Side-chain preferences of a nanobody designed against an HPF/RaiA family protein

The target is an HPF/RaiA family ribosome-associated protein from Alphaproteobacteria.

Target sequence: MFIQIHADNQIPSDNDRDTRLEEQIRQRLARFEGRITDVEVHVSDINGPRGGNADLRCSMEARINGIPPVAAIDEGNNIDRAVIGAAKKVVRAIDHQLGKLGDRKGH

Starting nanobody, numbered sequentially and not by an antibody scheme: QVQLVETGGGLVQAGGSLRLSCAASGRTFSIIYMAWFRQAPGTEREFVALIGWAGGTYYADSVKGRFVISRDNDKNMAYLQMNSLKSEDTAIYYCGASTASDVSGMYKPESVDYWGQGTQVTVSS

Here is the predicted structure of the unmutated complex.
């Protein structure tokens, strides 16, 4: 699968971080790798006056053969928490979609 | 809170084209999916197309190859280009939006978080 991480201009570039995040995403999505073509990741800095204590938002979209794209958003006080949180939501959403296909045939 | 307003409906001859627009306002930063549904009289609202925030698309079989969904995140707009229109495409078209990660919410009307008011498309033979 092809993983593409984009961060807003206000977020400093960090090649070691991006490599680590890509590995974390790939590891969590590994069992779907034969079905996922692309994963788009966008990280932004949020300064919402009414938000919680979260400073960062991650939007993630996985494009999957044979089913609609799966997307999720999560927030965290650092980039790792936001990205990993979004990845966990994407995993749950893929499982839910695939479980629905299985449930059409099963109990 | 999100508000959706559809435009671009109207009367068109079979084989013709229309472009629908959906303008989102309010807390639009949380919108994950945008979608189009349609409803003919006496039927349930049915799925037409969806688009994720990064541009991934999915279509109902009945419109695949004829309709193209697109999205402009900077303008908070979604579009539905409808080509090769048929009389069975006659319906009220609704824009829908979801903030939930579960994409199944965009297939079923009861799971859509926000709806527009709808715009009529009438295809004459």
């Amino acid at each position: 699968m092809f993983i593409q991480i984009h961060a807003d201009n206000q977020i400093p570039s960090d090649n070691d971080r991006d490599t680590r995040l890509e590995e974390q995403i790939r590891q969590r999505l590994a069992r779907f790798e034969g079905r996922i073509t692309d994963v788009e990741v966008h990280v932004s800095d949020i300064n919402g006056p009414r938000g919680g204590n979260a400073d960062l938002r991650c939007s993630m979209e996985a494009r999957i053969n044979g089913i609609p794209p799966v997307a999720a958003i999560d927030e965290g006080n650092n980039i790792d928490r936001a990205v990993i949180g979004a990845a966990k939501k994407v995993v749950r959403a893929i499982d839910h979609q695939l479980g629905k296909l299985g449930d059409r045939k099963g109990h | 809170q999100v508000q959706l307003v559809e435009t671009g409906g109207g009367l068109v001859q079979a084989g013709g084209s229309l472009r629908l627009s959906c303008a989102a306002s309010g807390r639009t930063f949380s919108i994950i999916y945008m979608a189009w549904f349609r409803q003919a009289p006496g039927t349930e609202r049915e799925f037409v197309a969806l688009i994720g925030w990064a541009g991934g698309t999915y279509y109902a079989d009945s419109v695949k190859g004829r309709f193209v969904i697109s999205r402009d995140n900077d303008k908070n707009m979604a579009y539905l280009q409808m080509n090769s229109l048929k009389s069975e495409d006659t319906a009220i078209y609704y824009c829908g939006a979801s903030t939930a990660s579960d994409v199944s919410g965009m297939y079923k009307p009861e799971s859509v978080d926000y709806w527009g008011q709808g715009t009529q498309v009438t295809v004459s033979s």

All structures and binding outcomes described here are computed; none has been measured.

The first trial, Y58W, changes a CDR2 tyrosine that rests on the target's loop residues Ile67 and Pro68. The mutation is predicted to improve binding. Tryptophan keeps both contacts and also reaches target Gly66, so its larger ring probably covers the loop more fully. This design becomes the template, the running best on which further mutations are made.

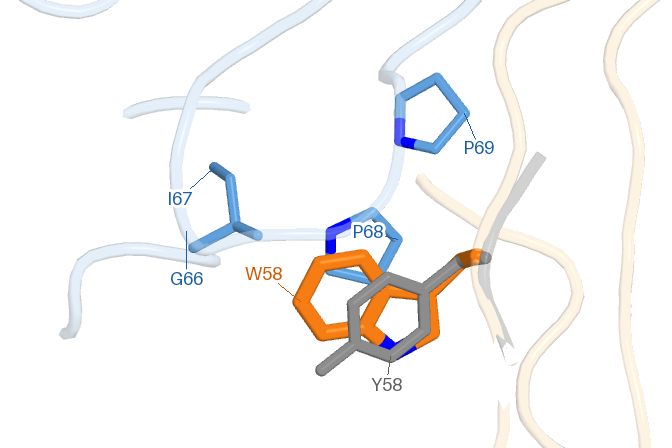
Y58W beside target Gly66 to Pro69, with the old side chain gray, the new one orange and target residues blue. Throughout, dashed lines are the polar contacts of just the one model drawn; the description keeps to bonds found in a majority of the models.

I32L+Y33F alters CDR1, where Ile32 touches target Ala71 and Ile73, and Tyr33 lies on Ala71 while hydrogen bonding to the backbone of Pro69 and Ala71. The variant is predicted to bind better and becomes the template. Leu32 adds target Ala72, and Phe33 gives up the hydrogen bonds to lie along Pro69, Val70 and Ala71. Nonpolar coverage seems to suit this hydrophobic stretch, although neither mutation can be credited alone.

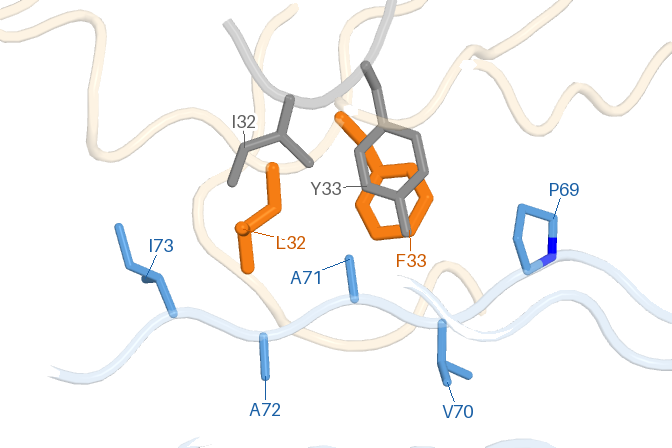
I32L+Y33F beside target Pro69 to Ile73.

In L32P+S104K, the mutations replace that leucine, on target Ala71 to Ile73, and a CDR3 serine that hydrogen bonds to target His96 and touches Lys100. The pair is predicted to impair binding severely. Pro32 retains only Ile73, Lys104 finds no steady partner, and binder Trp53 loses packing against target Met60 and Glu61. Proline may distort CDR1, while lysine may be repelled by target Lys100.

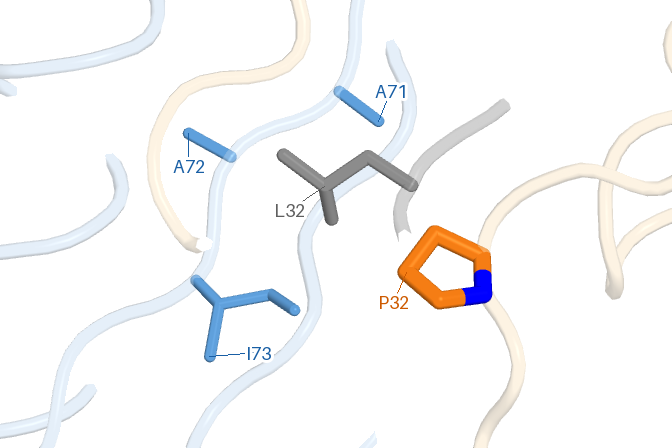
L32P beside target Ala71, Ala72 and Ile73.

W58I exchanges the tryptophan spanning target Gly66 to Pro68 for a branched aliphatic residue. This design is predicted to bind much worse. Ile58 touches Pro68 and Pro69 but leaves Gly66 and Ile67, which suggests that the loop is better matched by a broad ring than by hydrophobicity alone.

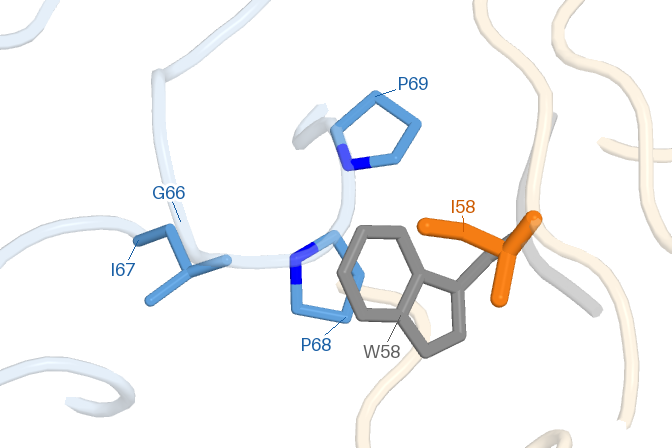
W58I beside target Gly66 to Pro69.

F29W enlarges the CDR1 ring that lies against target Arg57. The mutation is predicted to improve binding and enters the template. Trp29 keeps Arg57 and extends to target Ile73, plausibly bridging the two strand residues. Elsewhere, binder Trp53 gains target Val41, and binder Tyr107 gains target Pro68.

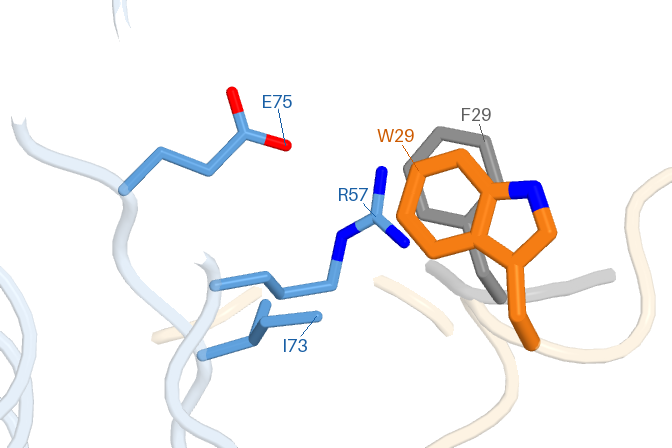
F29W beside target Arg57, Ile73 and Glu75.

L32I+G55A changes the leucine on target Ala71 to Ile73 and a CDR2 glycine that grazes target Glu61 and Arg63. The result is predicted to bind far worse. The contacts are essentially unchanged and do not explain the loss. Altered branching at position 32 or reduced backbone freedom at 55 could be responsible.

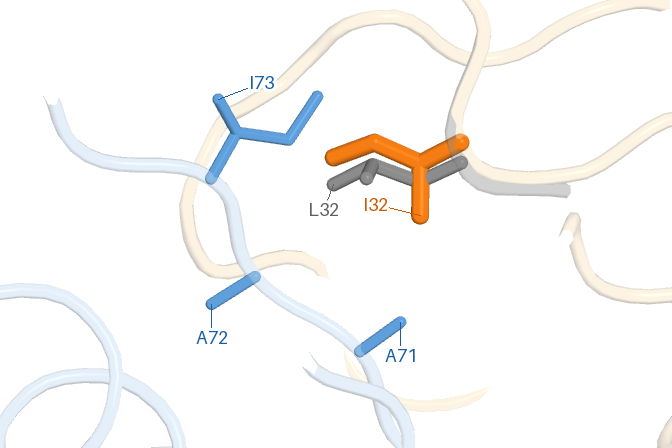
L32I beside target Ala71, Ala72 and Ile73.

W29F+S101D replaces the tryptophan on target Arg57 and Ile73, along with a CDR3 serine that has no steady contact. Together they are predicted to impair binding. Asp101 forms a salt bridge with target Lys89, but Phe29 loses Ile73. Since this reverses an earlier gain, the smaller ring is the likelier cause.

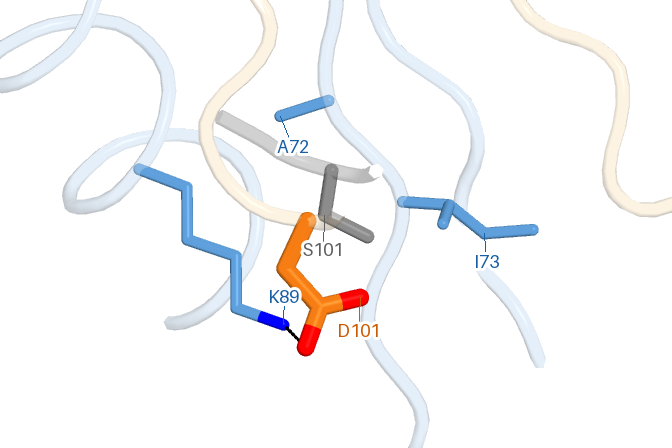
S101D beside target Ala72, Ile73 and Lys89.

Y107D puts an acid in place of the CDR3 tyrosine resting on target Pro68. Predicted binding is about the same, and the template stays. Asp107 only brushes Pro68, while binder Ser101 gains a backbone hydrogen bond with target Ile73, and binder Asp102 touches target Lys89 and pairs with Arg92. Either these gains compensate or the ring contributes little.

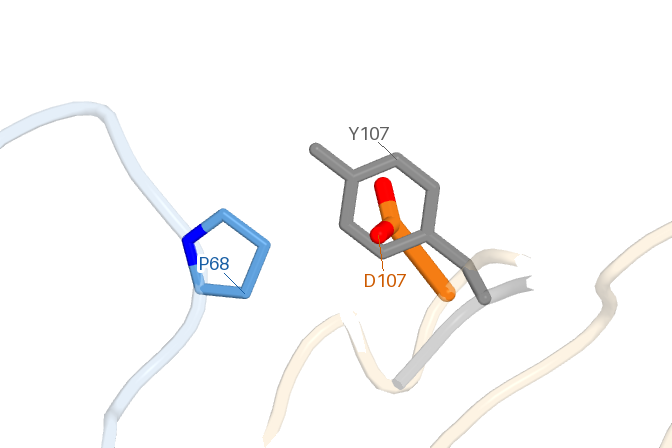
Y107D beside target Pro68.

A54Y enlarges a CDR2 alanine that sits against target Glu40 and Glu61, with its backbone hydrogen bonded to Glu61 and Arg63. The mutation is predicted to impair binding greatly. Tyr54 gains a hydrogen bond to target His42 but loses the one to Arg63, and neighboring Trp53 loses target Glu40, Val41 and His42. The tyrosine appears to crowd the tryptophan off this surface.

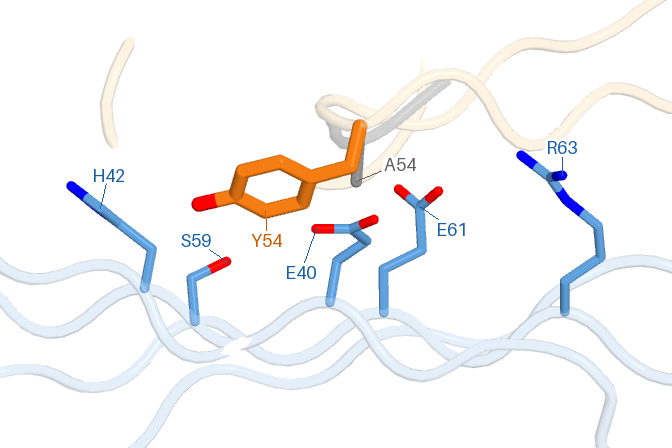
A54Y beside target Glu40, His42, Ser59, Glu61 and Arg63.

S30R+S101D places charges at two serines, neither in steady contact with the target. The variant is predicted to bind about as well as the template and is not kept. Arg30 remains free, whereas Asp101 makes a salt bridge with target Lys89 and a backbone hydrogen bond with Ile73. The charge pair may do little more than repay the cost of shedding water.

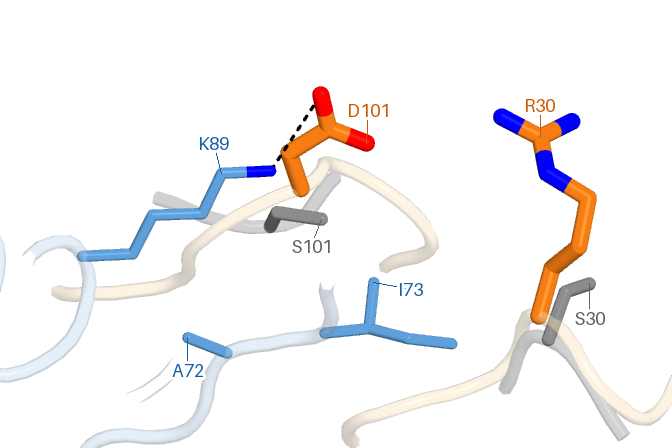
S30R+S101D, with target Ala72, Ile73 and Lys89.

F33T+G52R changes the phenylalanine along target Pro69 to Ala71 and a CDR2 glycine in slight contact with target Glu61. This design is predicted to bind much worse. Thr33 makes no lasting contact. Arg52 reaches target Glu61, Pro69 and Ala71 and hydrogen bonds to the Pro69 backbone, while binder Leu50 loses Pro69. A flexible, charged chain is probably a poor substitute for the ring on this nonpolar patch.

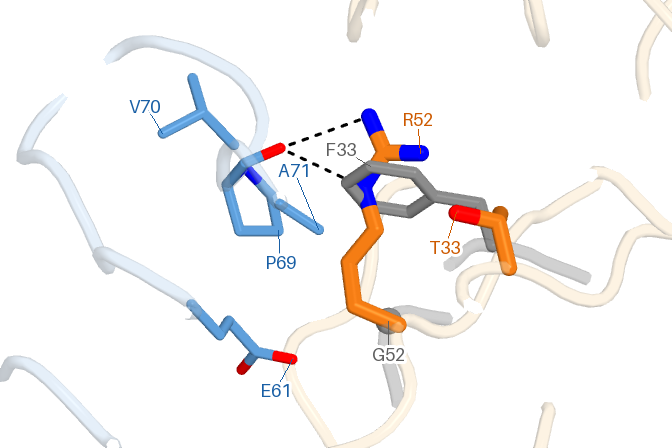
F33T+G52R beside target Glu61 and Pro69 to Ala71.

S30R alone changes a CDR1 serine that has no stable target partner. Predicted binding is essentially unchanged, so the template stands. The arginine also finds no partner, and its neutrality suggests that S101D was close to neutral when the two were combined.

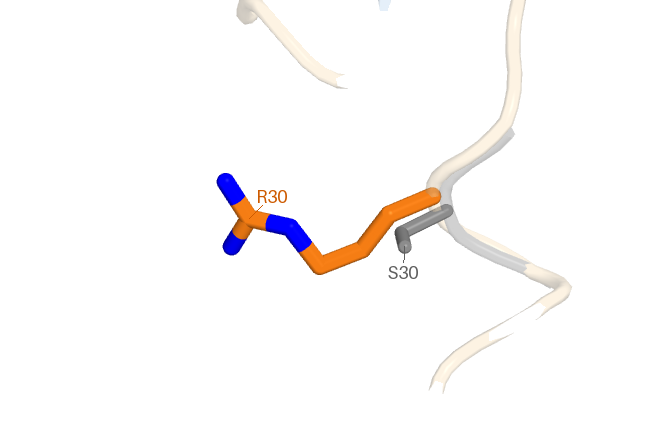
S30R, with no target residue near enough to be drawn.

In G56S+S104R, the replaced glycine hydrogen bonds through its backbone to target Glu61, and the replaced serine now rests on the target's helical Ala93 and Gln97. The pair is predicted to make little difference and is not retained. Ser56 keeps the backbone bond, adds hydrogen bonds to target Glu61 and Arg63, and touches Pro69, while Arg104 loses the helix contacts. The effects may cancel, or both may be small.

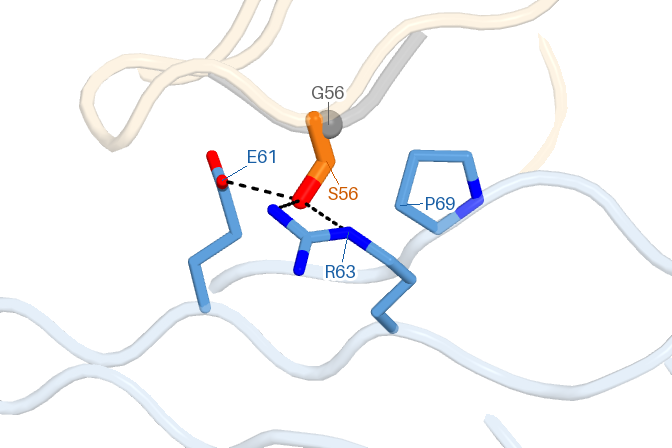
G56S beside target Glu61, Arg63 and Pro69.

F33Y+L50H adds polarity to the ring on target Pro69 to Ala71 and replaces the leucine touching Pro69. The combination is predicted to impair binding sharply. Tyr33 hydrogen bonds to the Ala71 backbone but loses Pro69, and His50 only skims Pro68 and Pro69. Reduced nonpolar cover of target Pro69 is a plausible cause, to which both mutations could contribute.

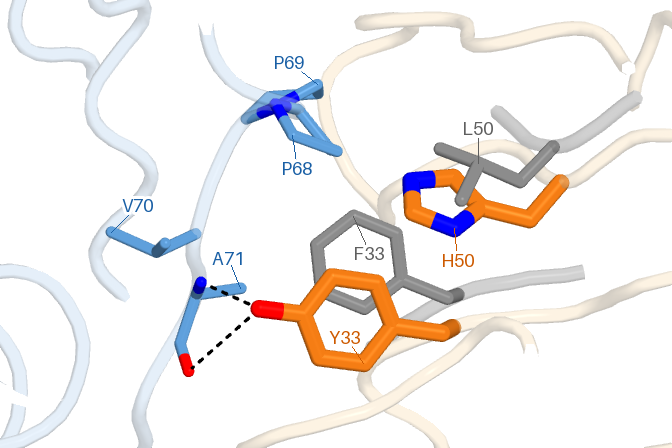
F33Y+L50H beside target Pro68 to Ala71.

D102S removes a CDR3 charge that lies at the edge of contact with target Ala93. The variant is predicted to bind much as before and is set aside. Ser102 touches target Lys89 and hydrogen bonds to its backbone, and binder Ser101 and Val103 form backbone hydrogen bonds with target Ile73 and Ala71, respectively. Once again, extra polar contacts from CDR3 seem to add little.

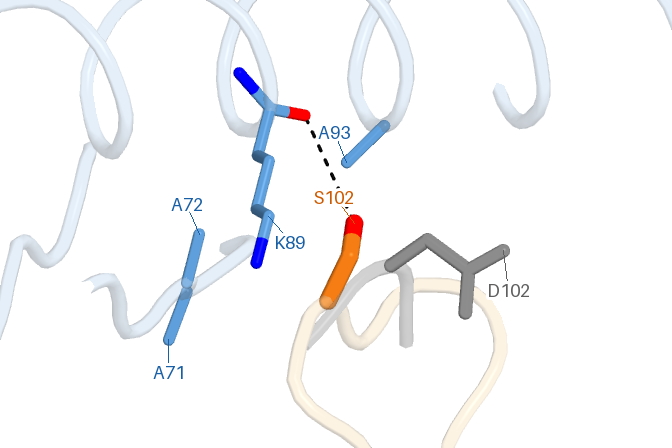
D102S beside target Ala71, Ala72, Lys89 and Ala93.

G52P puts proline in place of the glycine that lightly touches target Glu61. The design is predicted to bind far worse. Pro52 settles against Glu61 and binder Trp58 gains target Pro69, but binder Trp53 loses target Glu40, Val41 and Met60. Both replacements of Gly52 occur in much poorer designs, suggesting that CDR2 needs glycine's small size or flexibility here.

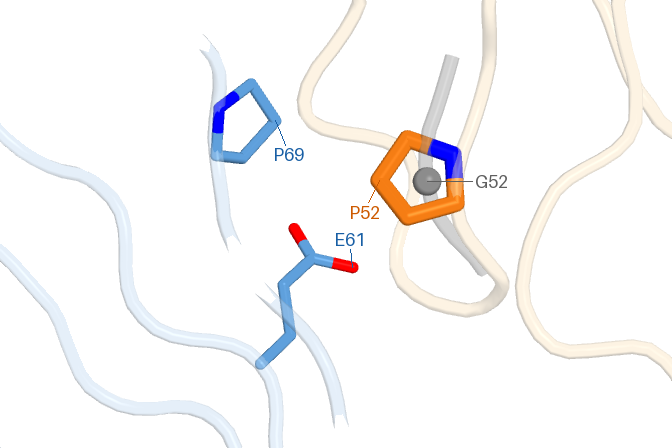
G52P beside target Glu61 and Pro69.

The best design carries F29W+I32L+Y33F+Y58W. It is predicted to bind far better than the starting nanobody, and its interface is modelled with confidence.

Final sequence: QVQLVETGGGLVQAGGSLRLSCAASGRTWSILFMAWFRQAPGTEREFVALIGWAGGTWYADSVKGRFVISRDNDKNMAYLQMNSLKSEDTAIYYCGASTASDVSGMYKPESVDYWGQGTQVTVSS

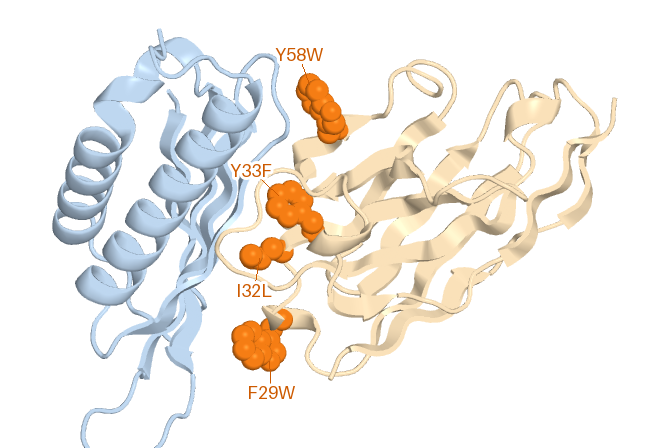
The final complex, with the target pale blue, the binder pale orange and the side chains that differ from the start as orange spheres.

The predictions favor a binder that covers the target's strands and adjoining loop with aromatic and nonpolar side chains from CDR1 and CDR2. In CDR1, this means tryptophan at 29 across target Arg57 and Ile73, with leucine at 32 and phenylalanine at 33 along target Pro69 to Ile73. In CDR2, it means leucine at 50 on target Pro69 and tryptophan at 58 over target Gly66 to Pro68. Binder Trp53, never itself mutated, spans target Glu40 to His42 and Ser59 to Glu61, and appears best served by small neighbors: Gly52, Ala54 and possibly Gly55.

The predictions disfavor bulk or proline beside Trp53 and loss of the ring at 58. On the evidence of paired mutations, they also argue against proline at 32 and polar replacements at 33 and 50. Positions 30, 102 and 107 tolerate the substitutions tried, but added salt bridges and hydrogen bonds bring no clear predicted gain.